# Side-chain swaps in a minibinder against glutathione S-transferase

Target, glutathione S-transferase: MAPKLYCTKESGNCYKVRLLASFLDLQLDQVEVDFFNIQHRSPEFLAINPRGELPTLVDEGKVFNDSSVILVYLAGTNPDPSSKTVPSSYWSSDVVEQASIVDWLAFTASWIQFGLSKARAIVSFNWPADASEETLTEAKNRGMKSLEILEKRLEKEQWLALARPTVADVSVFVYVALAHMGDISLDPYPAVKAWIERIQGLPRFIPLDGLDKAMHQR

Starting minibinder: MTREEKLEMLRKVLQSPGFLGLSPEEAKEEFKEIQKLDDEDLDETYDEIIAIYDMLSEDFPRIY

The two are predicted to dock like this:
């Protein structure tokens, strides 16, 4: 049976999982969870994922929480479409390579989450509607610092963790590509822009359509 | 907080995009009913709505 992804379609973190699944030519059974009606915290959903978080993956009776964990699981247990090897090229069986990839997953969960993702939420979604100027400025500064870190890495490497694309790139990509939604320009970061184009050129890339527009336009 | 301050915060919060699954029109109708509450019922409603709103405000950038 296909792995089941509990998600909300407009979520950047849920998109990461769909993007990787597409790169792997892997079908997912997607179940929409009504975030704004608090269904991610319903008793029914909490019975599946006690953290009440999206995305959540269920596969062969196992539950995986957090987008980074889901990316590792899918990339580690499914083959590449062309080579048919497991783990896929988006993961690695070598612990040193795994550590390098996890470094960028941790970067995503901290630097990207509280910078680019937070700026997008405030500027484009008006969430929260009462965010202070200080809160937005702090998120933008963290976002721009995140981009500086990425630019320096990508001036020297084509991909973030290894000499090939991995879940590190998939994880970091989404909110970087959507930085404009937080009023953060990529113009100062040409290596980041080139890396975005490299990811978009990968076979089976899926567009960011629906994530790059405000959910409720006023 | 005064009654007026609580009401203004609730107006703003209820209009937050997507909150409680409400359309902008439904949010306006909900606010009209809230304006009819006495101070005690308003205090309870305020605490309940703000707790949900604060939770979603923290969840949004982590999930969306």
């Amino acid at each position: 049976m296909a792995p089941k992804l509990y998600c909300t379609k407009e979520s950047g973190n849920c998109y990461k999982v769909r993007l990787l699944a597409s790169f792997l030519d892997l079908q997912l059974d997607q179940v929409e969870v009504d975030f704004f009606n608090i269904q991610h915290r319903s008793p029914e959903f909490l019975a599946i994922n006690p953290r009440g978080e999206l995305p959540t993956l269920v596969d062969e009776g196992k539950v995986f929480n957090d987008s980074s964990v889901i990316l590792v699981y899918l990339a580690g247990t499914n083959p590449d479409p062309s080579s048919k090897t497991v783990p896929s090229s988006y993961w690695s069986s070598d612990v040193v390579e795994q550590a390098s990839i996890v470094d960028w997953l941790a970067f995503t969960a901290s630097w990207i989450q509280f910078g680019l993702s937070k700026a997008r939420a405030i500027v484009s979604f008006n969430w929260p509607a009462d965010a202070s100027e200080e809160t937005l400025t702090e998120a933008k500064n963290r976002g721009m610092k995140s981009l500086e870190i990425l630019e320096k890495r990508l001036e020297k490497e084509q991909w973030l963790a290894l000499a090939r694309p991995t879940v590190a790139d998939v994880s970091v990509f989404v909110y970087v590509a959507l930085a404009h939604m937080g009023d953060i320009s990529l113009d100062p970061y040409p290596a980041v822009k080139a890396w975005i184009e490299r990811i978009q050129g990968l076979p089976r890339f899926i567009p960011l359509d629906g994530l790059d527009k405000a959910m409720h336009q006023r | 907080m005064t009654r007026e301050e609580k009401l203004e915060m609730l107006r703003k919060v209820l209009q937050s995009p997507g909150f409680l699954g409400l359309s902008p029109e439904e949010a306006k109708e909900e606010f009209k009913e809230i304006q009819k509450l006495d101070d005690e019922d308003l205090d309870e409603t305020y605490d309940e709505i703000i707790a949900i709103y604060d939770m979603l405000s923290e969840d949004f950038p982590r999930i969306y």

All structures and binding effects described here were computed, not measured.

## Helix 3 and the target's aromatic patch

The F60Y variant, modelled in complex with the target, was seemingly a weaker binder than the starting design, which served as the first reference. Binder F60, in helix 3, had packed among target F35, F36, A121, F125 and W127. The candidate had no reliable pose, so its contacts could not be read. Tyrosine adds only a hydroxyl, which suggested that this hydrophobic patch had little room for extra bulk or a polar group.

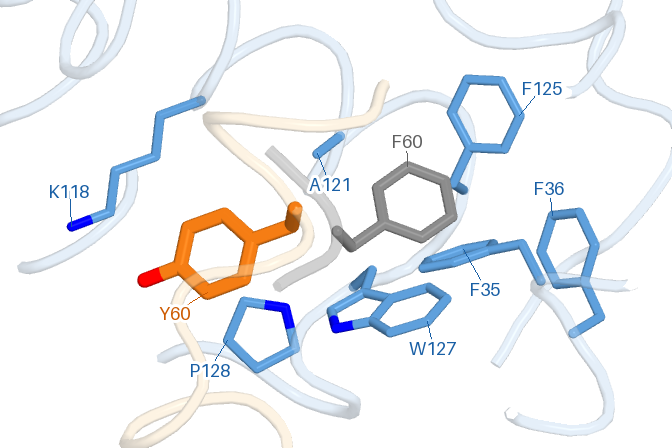
F60Y near target F35, F36, F125 and W127, with the old side chain in gray, the new one in orange and target residues in blue. Each close-up shows one of several predicted models, with close polar atoms joined by dashes; the discussion ignores those that don't recur across predictions.

For L56M+F60V+I63V, the predicted consequence for complex formation was a loss. Binder L56, F60 and I63 had all rested against target F35, with L56 also reaching I38 and W127, and I63 reaching L54. No dependable pose emerged. Two shorter side chains and a more flexible one may have loosened this cluster, though the swaps could not be judged separately.

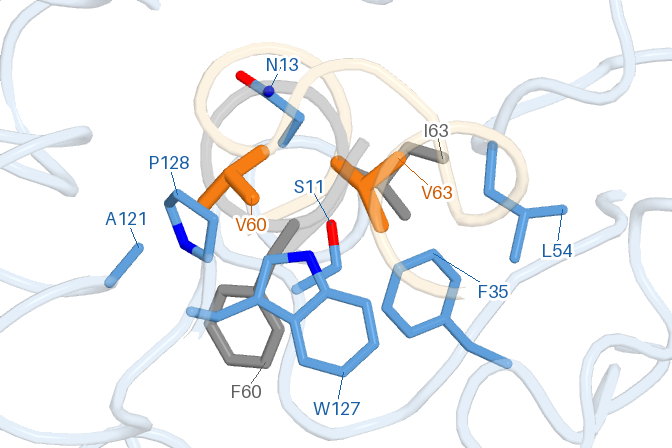
I63V and F60V near target F35, L54, A121 and W127.

In terms of predicted binding, L20Y+L56Y+F60W was a step backward from the reference. Binder L20, in the loop after helix 1, had shared a backbone hydrogen bond with target F36. All three side chains grew, and the model could not place the binder with confidence. Crowding where binder positions 56 and 60 met target F35 and W127 was one plausible cause.

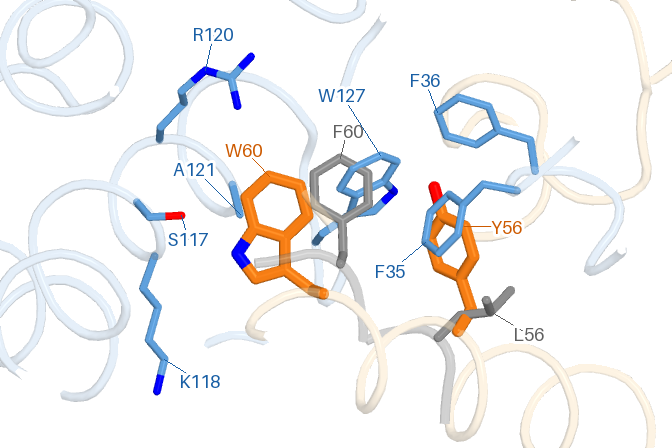
F60W and L56Y near target F35, F36, A121 and W127.

## The loop after helix 1 and its neighbors

The P17S+G18N variant seemed no different as a binder when modelled. Binder P17 had packed against target F125, N126 and M215. Serine offers a backbone NH and a hydroxyl that proline lacks, and it gained hydrogen bonds to the backbone of target F125. Binder N18 settled against target F36, which glycine had only grazed, but binder L20 lost its hydrogen bond to that residue. Gains and losses may have cancelled, and neither swap was kept.

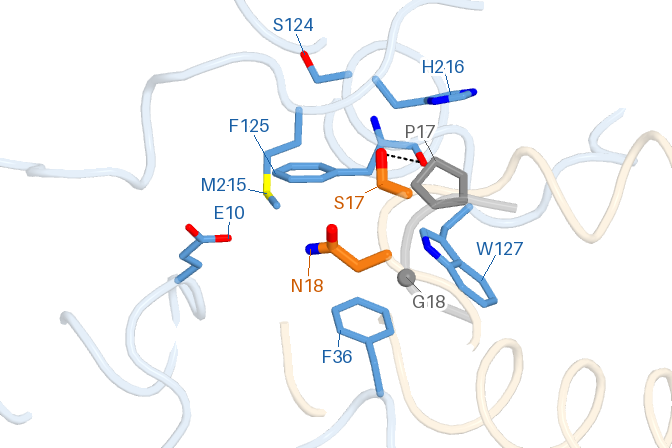
P17S and G18N near target F36, F125, W127 and M215.

K12L+F60N came out as a predicted loss for complex formation. Binder K12, in helix 1, had lain against target D130, and leucine removed a positive charge beside that acid. Asparagine put a small polar amide where binder F60 had met the aromatic patch. That mismatch seemed the likelier cause, but the pose was too uncertain to check.

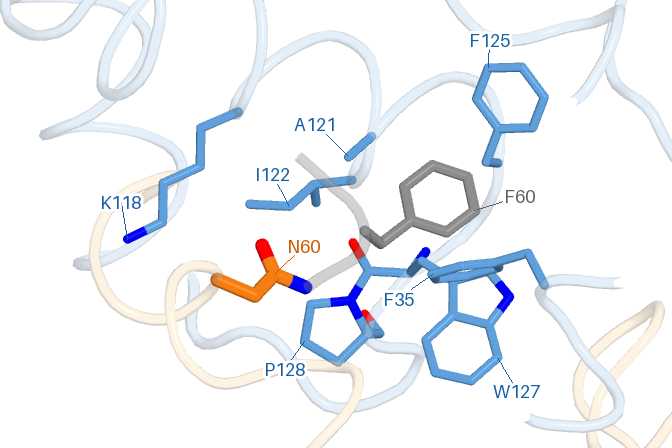
F60N, with the variant laid onto the reference pose, near target F35, A121, F125 and W127.

For predicted binding, F19M+F60V fell behind the reference. Binder F19 and F60 had both packed on target W127, so the candidate withdrew aromatic partners from that tryptophan. It gave no trustworthy pose. The swaps remained hydrophobic, which hinted that shape and size mattered here as well as greasiness.

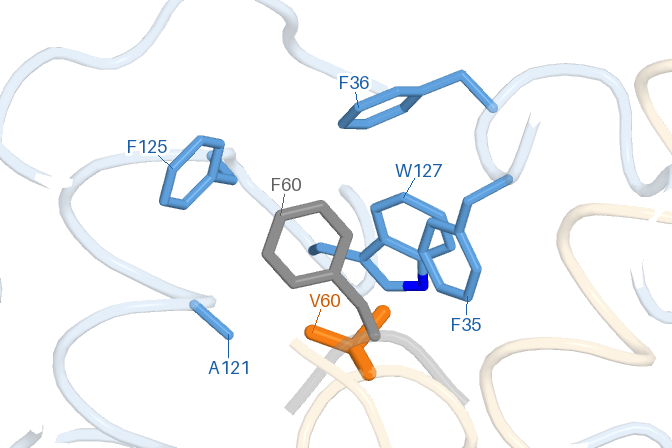
F60V near target F35, F36, A121, F125 and W127.

## The C terminus and the contacts around W127

Modelled with the target, I52R+Y64G appeared to be a weaker binder. Binder I52 had packed on target I38. The terminal Y64 had packed against target T8, E10, F35, F36 and F125, while its backbone hydrogen-bonded to G12, R120 and Y175. The candidate's placement was unreliable. Glycine presumably left that pocket empty and the terminus floppier, while arginine brought a charge to a hydrophobic contact.

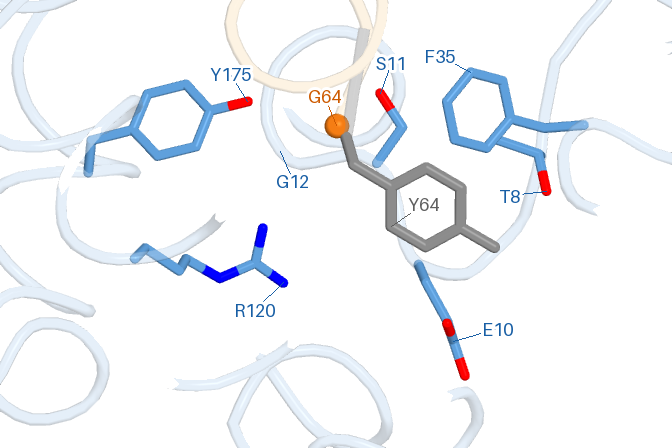
Y64G near target T8, E10, G12, F35, R120 and Y175.

The computed effect of Y53L+R62F on complex formation was a loss. Binder Y53 had packed on target W127 and P128 and hydrogen-bonded to the backbone of A129. Binder R62 had formed a salt bridge with target E53. Neither new side chain could supply those polar interactions, a possible explanation that could not be checked without a credible pose.

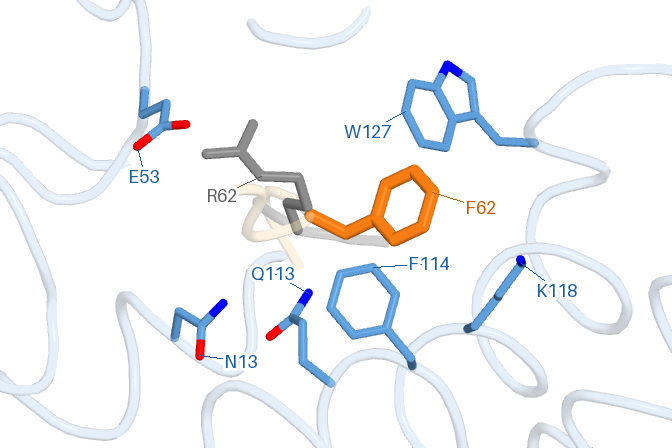
R62F near target N13, E53 and Q113.

In predicted binding, Y64I was neither a gain nor a loss. Isoleucine kept the backbone hydrogen bonds and the packing against target E10, F35, F36 and F125, trading T8 for S11. The pocket apparently accepted a sizeable hydrophobic group without needing a ring or a hydroxyl. The reference stayed unchanged.

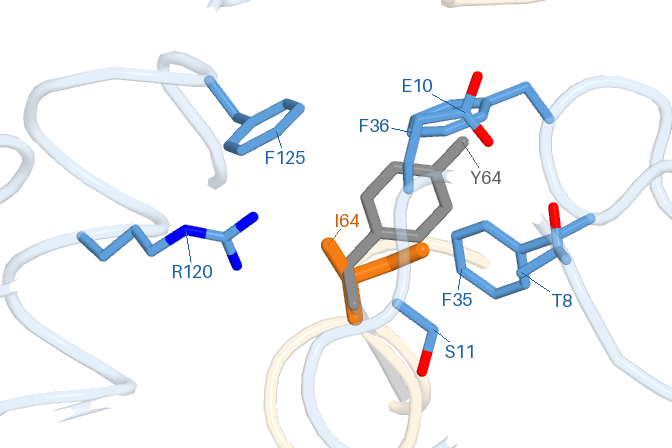
Y64I near target T8, E10, S11, F35, F36 and F125.

The modelled S16T variant seemed to bind about as well as the reference. Threonine packed on target W127 as serine had, so the extra methyl appeared to be tolerated. A distant new salt bridge, from binder R62 to target D66, brought no evident benefit, and the swap was dropped.

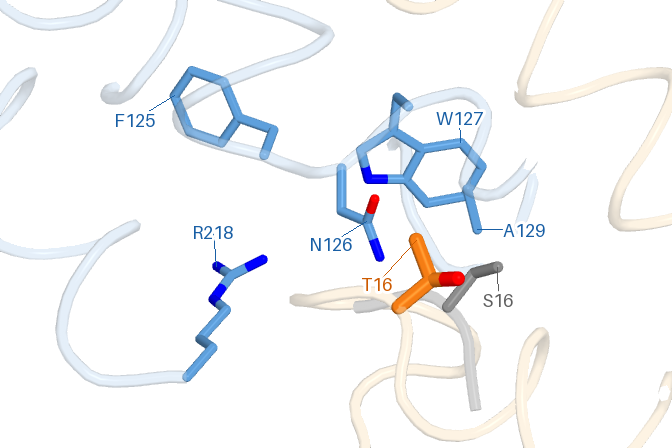
S16T near target F125, N126 and W127.

S57A made no predicted difference to complex formation. Binder S57 had touched target P128 without hydrogen-bonding to the target, and alanine touched both P128 and W127. The hydroxyl seemed dispensable, but the reference kept its serine.

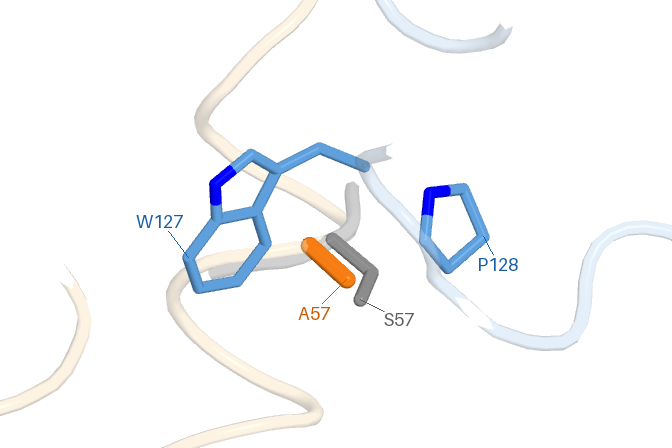
S57A beside target W127 and P128.

In terms of predicted binding, P61M+Y64F was an improvement, and it became the reference. Binder M61 still packed on target K118, while its backbone hydrogen bond moved from S117 to Q113. Binder F64 kept the terminal backbone bonds and traded packing on target F125 for S11. Binder I52 and M55 lost touch with target I38. Removing a proline may have eased the end of helix 3, and phenylalanine may have suited the pocket without a hydroxyl to accommodate, but neither swap was tested alone.

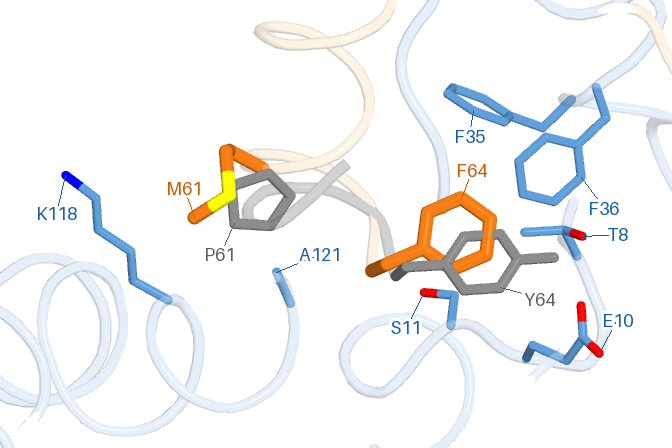
Y64F and P61M near target T8, E10, S11, F35, F36 and K118.

The P17S variant, modelled on this new reference, was seemingly a far stronger binder and replaced it. Binder P17 had only packed against target F125 and H216. Serine hydrogen-bonded to the backbone of target F125 through both its own backbone and its hydroxyl, and also made a backbone hydrogen bond to W127. These bonds probably pinned the two loops together. The same swap had been neutral alongside G18N, so either that partner had masked the benefit or the benefit depended on P61M+Y64F.

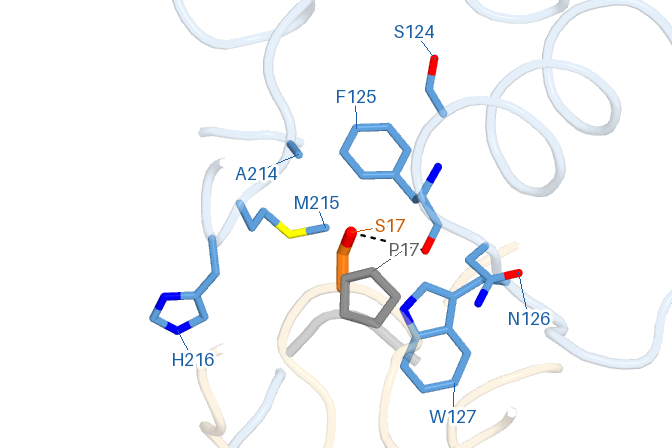
P17S near target F125, N126, W127 and H216.

## The rim and the polar contacts

For M9Y+M55I+S57A, the predicted consequence for complex formation was a gain, and all three swaps entered the reference. Each position kept its target partners: binder Y9 packed on D130, I55 on I38 and R41, and A57 on W127. Elsewhere, binder S17 gained a hydrogen bond to target H216, binder L56 reached target F36, and binder E58 formed a salt bridge with target R41. A small overall resettling may have helped, but the contacts did not single out a swap.

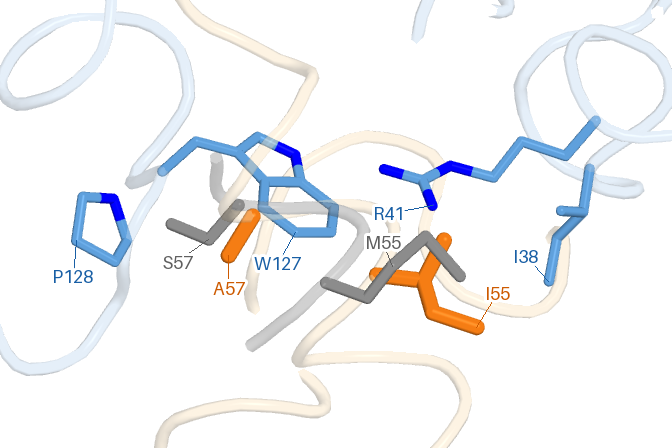
M55I and S57A near target I38, R41, W127 and P128.

In predicted binding, Y9K+S16D was a large step backward. Binder K9 gained a salt bridge with target D130. However, binder S16 had packed on target W127 and hydrogen-bonded to the backbone of N126, whereas aspartate scarcely reached N126. Neighboring binder S17 lost its backbone-to-backbone bond and packing with target F125, and its bond to H216. A negative charge at position 16 may have unseated the loop, although Y9K could not be cleared.

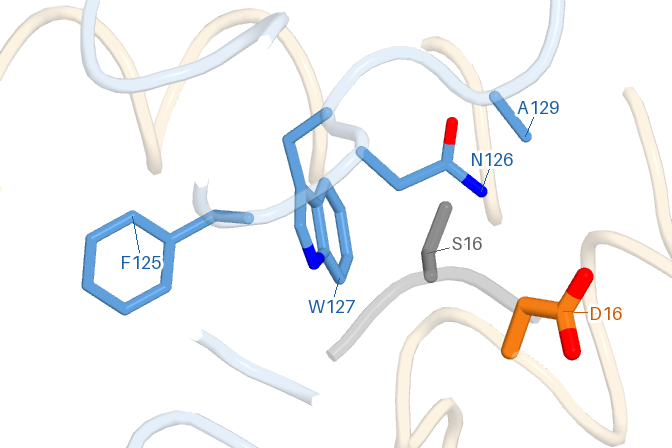
S16D near target F125, N126, W127 and A129.

The F19L+E58Q+F64D variant seemed a weaker binder in the model. Binder L19 still packed on target W127, but binder Q58 gave up the salt bridge to target R41. Binder D64 gained a salt bridge with target R120 and several hydrogen bonds, while abandoning the packing against target T8, E10, S11, F35, F36 and M215. The polar contacts may not have repaid the lost packing and the cost of stripping water from a charge, though the other swaps could have contributed.

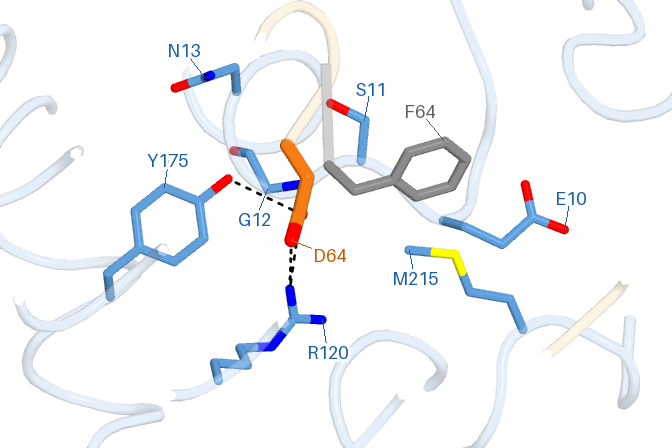
F64D near target G12, N13, R120, Y175 and M215.

## What the target asked of a binder

The best design carried M9Y+P17S+M55I+S57A+P61M+Y64F and was predicted to bind far better than the start, with a confidently modelled interface.

Final minibinder: MTREEKLEYLRKVLQSSGFLGLSPEEAKEEFKEIQKLDDEDLDETYDEIIAIYDILAEDFMRIF

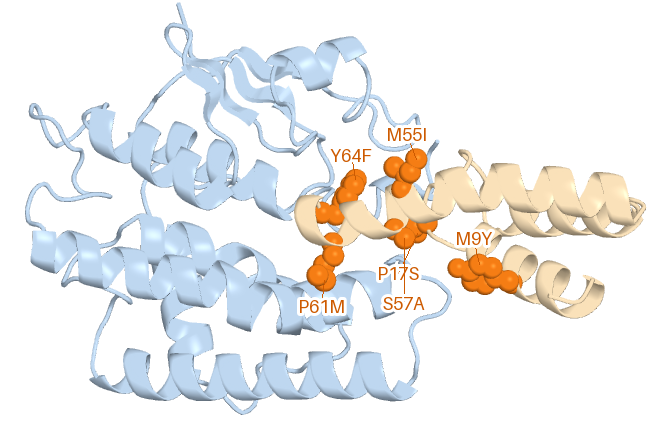
The whole final complex, with the target in pale blue, the binder in pale orange and side chains that differ from the start as orange spheres.

The predictions favored a hydrophobic core of binder L56, F60, I63 and F64 around target F35, with binder F19, Y53, L56 and F60 against target W127. Position 60 did best as phenylalanine: every candidate that changed it fared worse, although only tyrosine was tested alone. Position 64 accepted tyrosine, isoleucine or phenylalanine, with its backbone bonded to target G12, R120 and Y175. Glycine and aspartate there appeared only in weaker combinations.

In the loop, the predictions favored serine at binder position 17, bonded to the backbone of target F125, and a small neutral residue at 16. Around the core, the best design had methionine at 61, salt bridges from binder E58 and D59 to target R41, and another from binder R62 to target E53. They argued against resizing the core side chains around position 60, placing a negative charge at 16, or giving up close packing for a new salt bridge.